# Side-chain swaps in an antibody Fv against a short-chain dehydrogenase

Target, a short-chain dehydrogenase from Mycolicibacterium insubricum (possibly one domain of it): MRGCGAIVVLGAGSDAGADLARRLLEAGHRVLLVDRQATAMVRSMHGYPHDRVAAVAADVGDPRQLRAVLDRARAWFGRVDDVLTVGGGRGLPIAS

Starting Fv, numbered sequentially along each chain: VH: EVQLLESGGGLVQPGGSLRLSCAASGISLSDYGYMYWVRQAPGKGLEWIGSIDLFDGSSTYYADSAKGRFTISRDNSKNTLYLQMNSLRAEDTAVYYCARVRGFLSRGSALWGQGTLVTVSS VL: DIQMTQSPSSLSASVGDRVTITCQASESILLDALAWYQQKPGKAPKLLIYRASNLQSGVPSRFSGSGSGTDFTLTISSLQPEDFATYYCQQAFSISTFSSTFGGGTKVEIK

Modelled complex:
């Protein structure tokens, strides 16, 4: 309950993303997990109620999908305190 | 104590190359967050040059003024960030700062180095 | 990239005055991802405000930030001699390019 904030994690399906999500959830944050494949994020939600953690499958390299995810996060949390990304080539946009 | 220290600045001729370093102490550059390079020409404002994702270490972003000429990299074993600058021009003359932030929205943990001067002149 | 227009470019004020500096973005700033910095000659910038209105730890409460969308304001409620500096806004997050841009700066001179 005493979470420090509402945090969106992009690239959350990787091993590194799962580790970051665990640290944030253990610290009391509410976390929205975002990656291309929802199945890659299931392990990070284990043991937490739906008001602490949720997952959205999205291509964060697509600005429209990323905007939609962030709007959903704001609607779900009531605010967004930070957005974090976990590297490894996870489709962050390459604008041309 | 926690600090960032830029080095590698100096005088270089137009068309030349220079590599700047940003050594971190008291924090790990292998943790999550971002490192930024920001420059300031004499008497002018701040200009973001580019950034690197600390956890990924390979996702980089650049301002239009730097694309194709500058490359940001990180060496975890030395806890050091680099800026490789090629094809330097007079307008690249500036103090170059490195900075670390924890997330896109929470600049509240921003940490800046003291800067290193690059002078591009004949 | 989002263009940041800062006004005024300079101002003079007396100790005790309320000072207002504005920053306008060329497009809406998502999640109010706008920061304010103070820079004194020869020093690195110091973060004052993040996410438009959040005061950085250790920054005096006479500093405040407000605004959303495209229009943002930094206010110093009672100017002190140590507030002589140049102030910059920064858009910290562009969803389409993941770029960042600074405003042109506002130099505050104490009369």

All structures and outcomes here were computed, so every verdict on affinity is a prediction rather than a measurement.

## 1. VH L105V

The VH L105V variant's predicted affinity for the target fell sharply. In the starting Fv, this CDR-H3 leucine packed against target D81, D82 and V83, and its backbone hydrogen-bonded to D82. Valine is shorter and branches nearer the backbone, which may have disturbed the fit here, but the variant had no reliable pose to inspect. The starting Fv remained the parent, the best design so far.

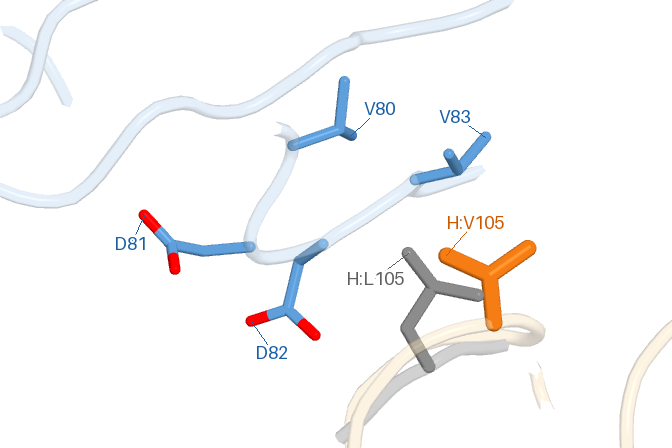
VH L105V beside target V80 to V83, with the old side chain gray, the new one orange and target residues blue. In every panel, a dashed line is a polar contact in that particular model; the discussion ignores those that don't recur across predictions.

## 2. VL I95V + F98W

The predicted binding outcome for VL I95V + F98W, relative to the parent, was a gain. In CDR-L3, I95 had rested on target helix residues L66 and R67, whereas the smaller valine met P63. F98 had touched target L66, L92 and P93, and the broader tryptophan lay against G89 and I94. VH F55 also picked up target D19, while VL R51 lost its salt bridge to target D81. Neither swap could be credited alone, and both entered the new parent.

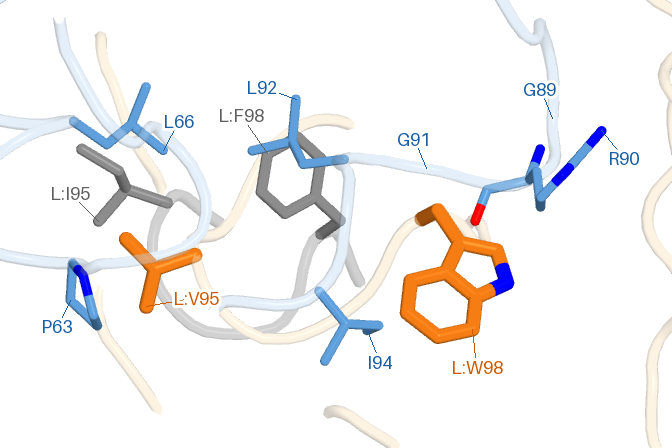
VL I95V + F98W with target P63, L66, G89, L92 and I94.

## 3. VH G103A

For VH G103A, the predicted call was much worse. This CDR-H3 glycine only grazed the target strand at D82, V83 and L84, and the alanine variant could not be placed with confidence. Glycine takes little room and allows unusual backbone angles, either of which the loop may have needed. The parent kept it.

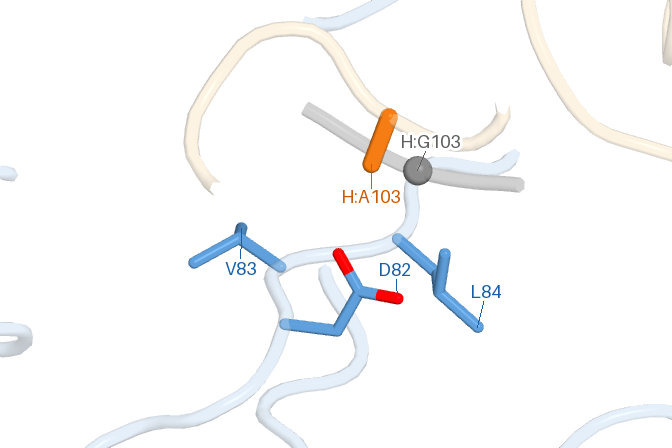
VH G103A next to target D82, V83 and L84.

## 4. VH F55K + VL F93L

Set against the parent, VH F55K + VL F93L was predicted to bind less well. VH F55, in CDR-H2, had covered target helix residues A16, D19, L20 and R23, and VL F93, in CDR-L3, had packed against target L70 and V83. No trustworthy pose emerged. Losing either aromatic ring could have cost packing, as could bringing a positive charge near target R23. Both swaps were dropped.

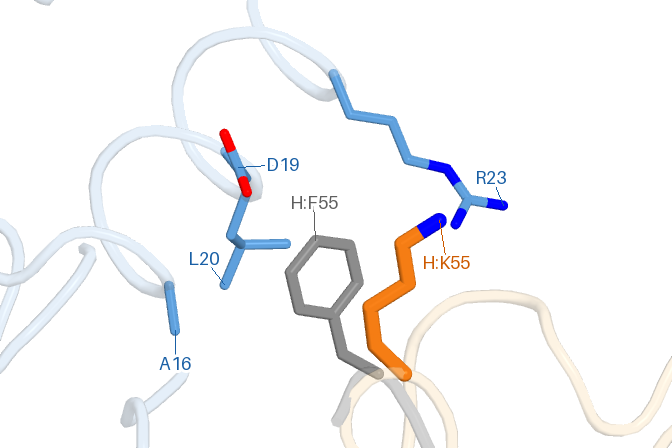
VH F55K, laid onto the parent's pose, with target A16, D19, L20 and R23.

## 5. VL L30Y

The VL L30Y variant's predicted affinity was roughly maintained. The CDR-L1 leucine had lain against target L66 and L70. Tyrosine packed against R67 and L70 and hydrogen-bonded to D71 and the R67 backbone. The pose shifted, restoring the VL R51 salt bridge but parting VH Y32 from target L24 and VL F93 from target V83. Gains and losses may have cancelled, and the parent stood.

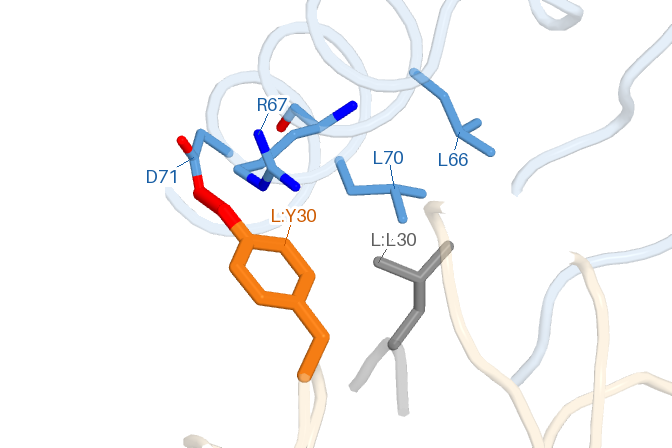
VL L30Y against target L66, R67, L70 and D71.

## 6. VH D31T + S106T

Compared with the parent, VH D31T + S106T came out as a large predicted loss. D31, in CDR-H1, had formed a salt bridge with target R23, which neutral threonine cannot do. S106, in CDR-H3, had hydrogen-bonded to target D82; threonine keeps the hydroxyl but adds a methyl group. The pose was too uncertain to show which change mattered, and neither was kept.

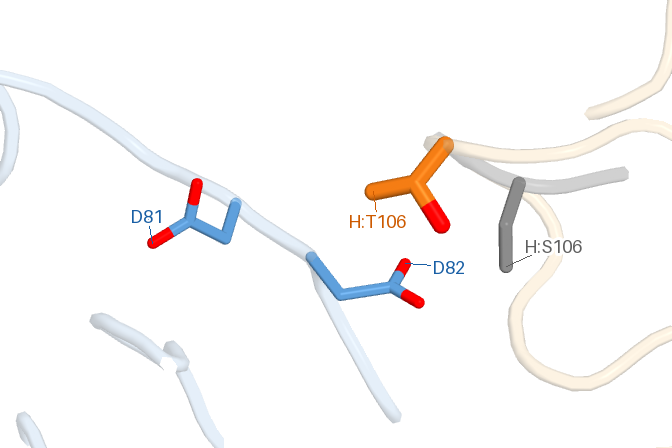
VH S106T, laid onto the parent's pose, near target D81 and D82.

## 7. VL F93I

VL F93I drew a predicted call of far worse. The phenylalanine had spanned target L70 and V83, linking a helix to the strand, and the isoleucine variant found no dependable pose. Leucine here had also been part of a weaker design, suggesting that the site needed the ring's reach or flatness as well as hydrophobicity. F93 stayed.

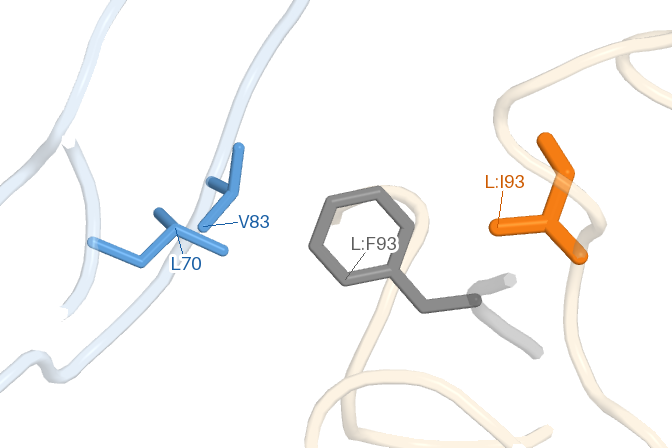
VL F93I with target L70 and V83.

## 8. VH S51N

When VH S51N was set against the parent, its predicted binding was indistinguishable. The CDR-H2 serine had no consistent contact with the target. The longer asparagine just brushed target G89 in a shifted pose, apparently too lightly to matter. The swap was not retained.

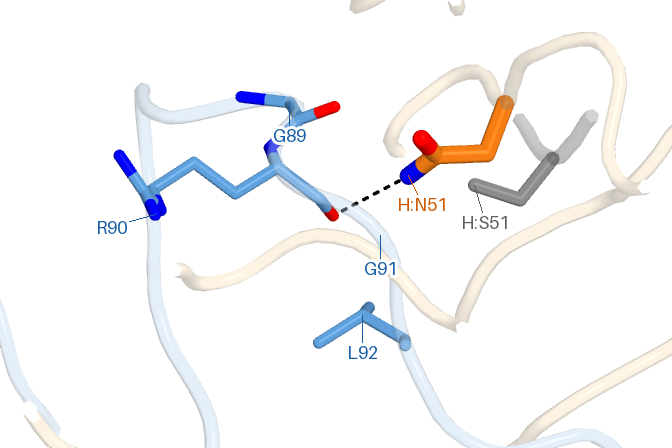
VH S51N near target G89 to L92.

## 9. VH S106K

The VH S106K variant's predicted affinity decreased. Lysine might seem a natural partner for target D81 and D82, but it only skimmed them, and the serine's hydrogen bond to D82 was gone. Since the threonine-bearing design had also lost ground, a small, well-placed hydroxyl may have suited this spot best. The parent kept serine.

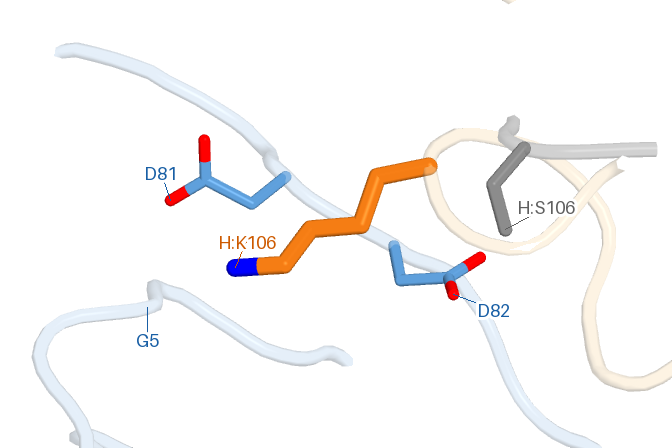
VH S106K with target G5, D81 and D82.

## 10. VH F104L

With the parent as the reference, VH F104L was a predicted gain. Both residues packed against target V83, and both used their backbone to hydrogen-bond to target D82 and the V83 backbone. Those unchanged contacts did not explain the result. VL W98 newly reached target T85, so the smaller leucine may have let its neighbours settle better. This design became the parent.

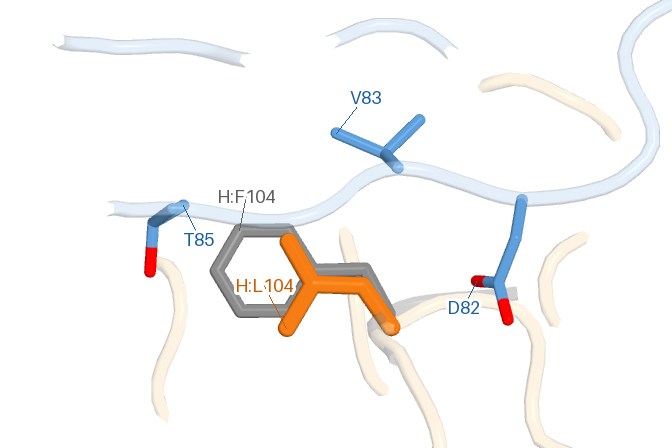
VH F104L along target D82, V83 and T85.

## 11. VH G57A

The predicted call on VH G57A was no real difference. Neither residue held a steady target contact from this CDR-H2 position. VH L105 lost its packing against target V80 at no evident cost, and the parent was unchanged.

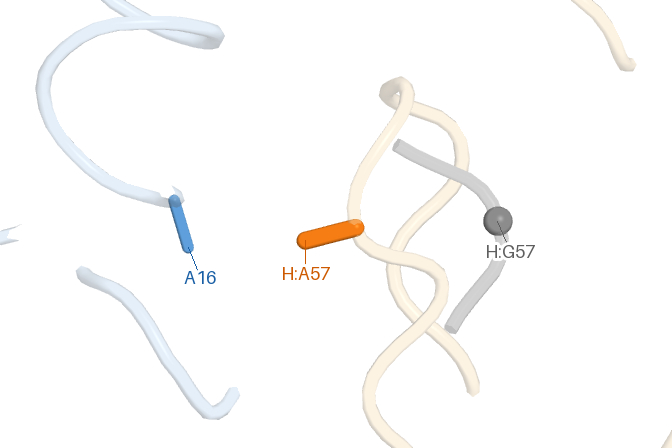
VH G57A and target A16, with the old binder laid onto the new pose.

## 12. VL S28A

Judged against the parent, VL S28A was expected to bind about equally well. Serine and alanine alike made only glancing contact with target R67, so this CDR-L1 hydroxyl seemed dispensable. Elsewhere, VH D56 and Y61 gained hydrogen bonds to the backbone of target G87 and G88, respectively, while VL W98 left target L10 and L66. The swap was set aside.

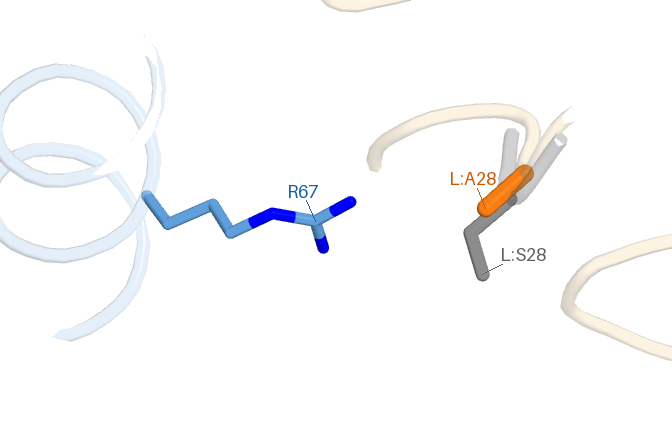
VL S28A beside target R67.

## 13. VH D53E

The VH D53E variant's predicted affinity increased. In the parent, this CDR-H2 aspartate had hardly reached target T85, V86 and G87. Glutamate packed against T85 and V86 and hydrogen-bonded to T85 and the backbone of G87 and G88. The charge was the same, so the extra methylene probably helped by delivering the carboxylate to the glycine loop's exposed backbone. VH D56 and VL W98 also gained hydrogen bonds to that loop, and E53 joined the parent.

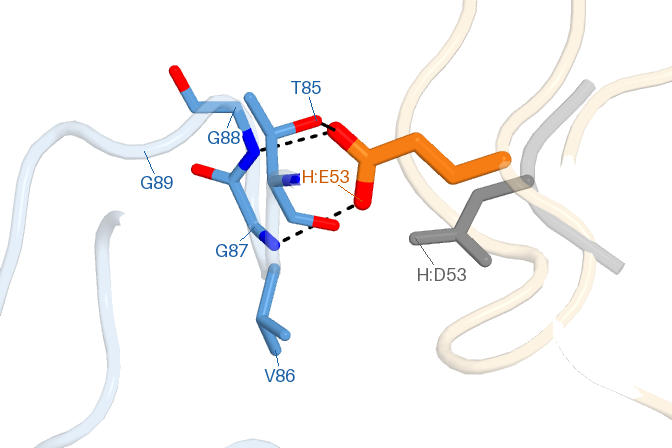
VH D53E with target T85 to G89.

## 14. VH E53N + R107P

For VH E53N + R107P, the computed binding outcome relative to the parent was a loss. Asparagine still hydrogen-bonded to target T85 but no longer to G87 or G88, consistent with a need for length. In CDR-H3, proline gave up the arginine's packing against target D81 and D82 and may have constrained the loop. VH Y32 also lost target L24 and L84. The cost could not be assigned to either swap, and both were discarded.

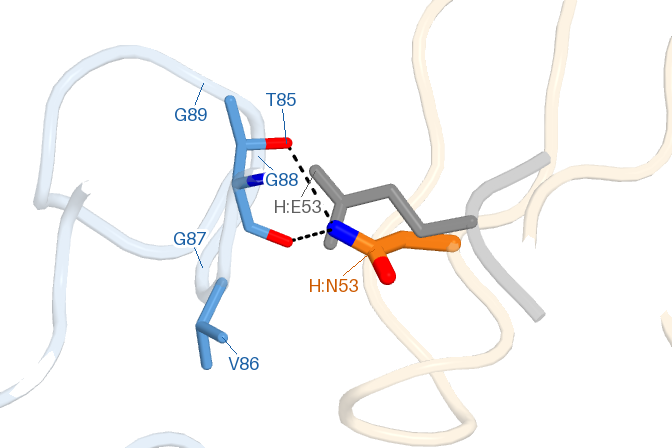
VH E53N with target T85 to G89.

## 15. VH R107T + VL R51K

VH R107T + VL R51K received a predicted call of about the same. Threonine lost the contacts VH R107 had made with target D81 and D82. In CDR-L2, lysine formed a salt bridge with D81, which VL R51 had scarcely touched. Either the changes offset each other or neither mattered much, and the parent stood.

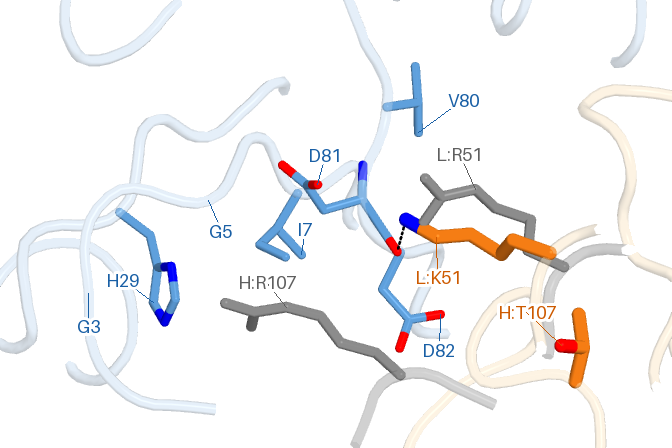
VH R107T + VL R51K around target V80, D81 and D82.

## 16. VH L105G

Next to the parent, VH L105G was found far inferior in predicted binding. Leucine had packed against target V80, D82 and V83, with a backbone hydrogen bond to D82. Glycine kept only faint contact with D82 and V83. Removing the side chain probably left a gap and loosened the loop, so L105 stayed.

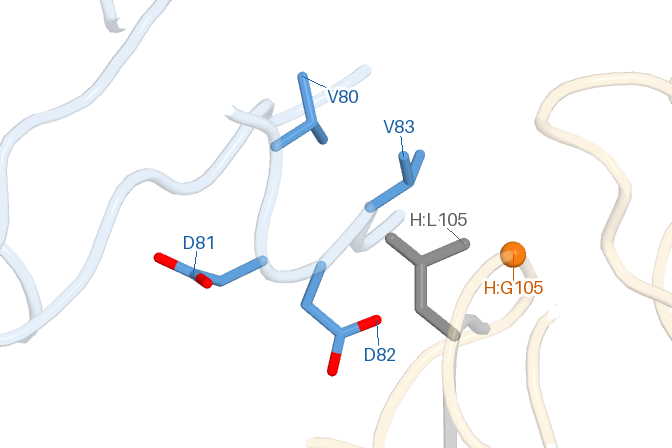
VH L105G beside target V80 to V83.

## 17. VH E53Q + G103N

The VH E53Q + G103N variant's predicted affinity dropped steeply. No credible pose was obtained. Glutamine kept the length of E53 but not its charge, possibly weakening the hydrogen bonds to target T85, G87 and G88. However, asparagine replaced the glycine beside target D82 to L84, where even alanine had been very costly, so that swap alone might have sufficed. Neither was carried forward.

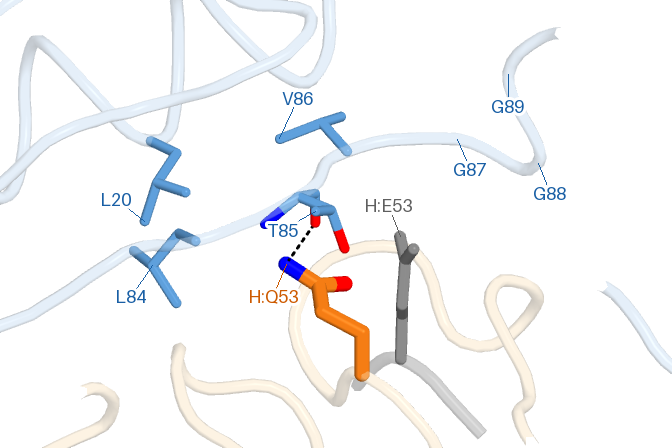
VH E53Q with target L20 and L84 to G89.

## 18. VH L105V + R107N

Against the parent, the predicted outcome for VH L105V + R107N was a wash. Valine lost target V80 but kept the packing against D82 and V83 and the backbone hydrogen bond to D82. Asparagine had no lasting target contact, while VL R51 regained its salt bridge to target D81. L105V had fared very badly in design 1, so its effect apparently depended on the surrounding sequence. The parent was retained.

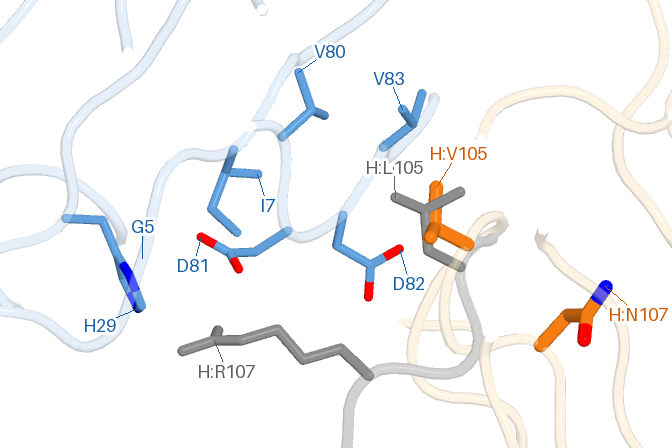
VH L105V + R107N near target V80 to V83.

## What the predictions favor against this target

The best design overall was design 13, carrying VH D53E + F104L and VL I95V + F98W. It had a confidently modelled interface and was predicted to bind far better than the starting Fv.

Final sequence: VH: EVQLLESGGGLVQPGGSLRLSCAASGISLSDYGYMYWVRQAPGKGLEWIGSIELFDGSSTYYADSAKGRFTISRDNSKNTLYLQMNSLRAEDTAVYYCARVRGLLSRGSALWGQGTLVTVSS VL: DIQMTQSPSSLSASVGDRVTITCQASESILLDALAWYQQKPGKAPKLLIYRASNLQSGVPSRFSGSGSGTDFTLTISSLQPEDFATYYCQQAFSVSTWSSTFGGGTKVEIK

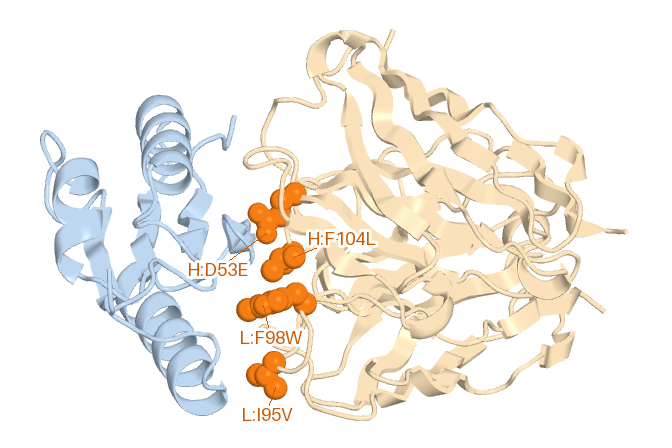
The final complex, with the target pale blue, the binder pale orange and side chains that differ from the start as orange spheres.

Along the target strand at D82 to L84, the predictions favored a close-fitting CDR-H3: glycine at VH 103, leucine over phenylalanine at 104, a hydrophobic side chain at 105 and serine at 106. At target T85 to G88, they favored glutamate at VH 53, long enough to reach the loop backbone.

On the helix bearing target L20 and R23, the best design kept aromatic VH Y32 and F55 and acidic VH D31, though none was tested alone. Around target P63, L66 and L70, the predictions favored hydrophobic VL residues, particularly F93 and the V95 and W98 pair, supported by L30 and L31.

The changes to avoid, on these predictions, were adding a side chain at VH 103, removing one at VH 105, placing lysine at VH 106 and making VL 93 aliphatic. Swaps at the fringe, or a new salt bridge to target D81, brought no clear predicted benefit.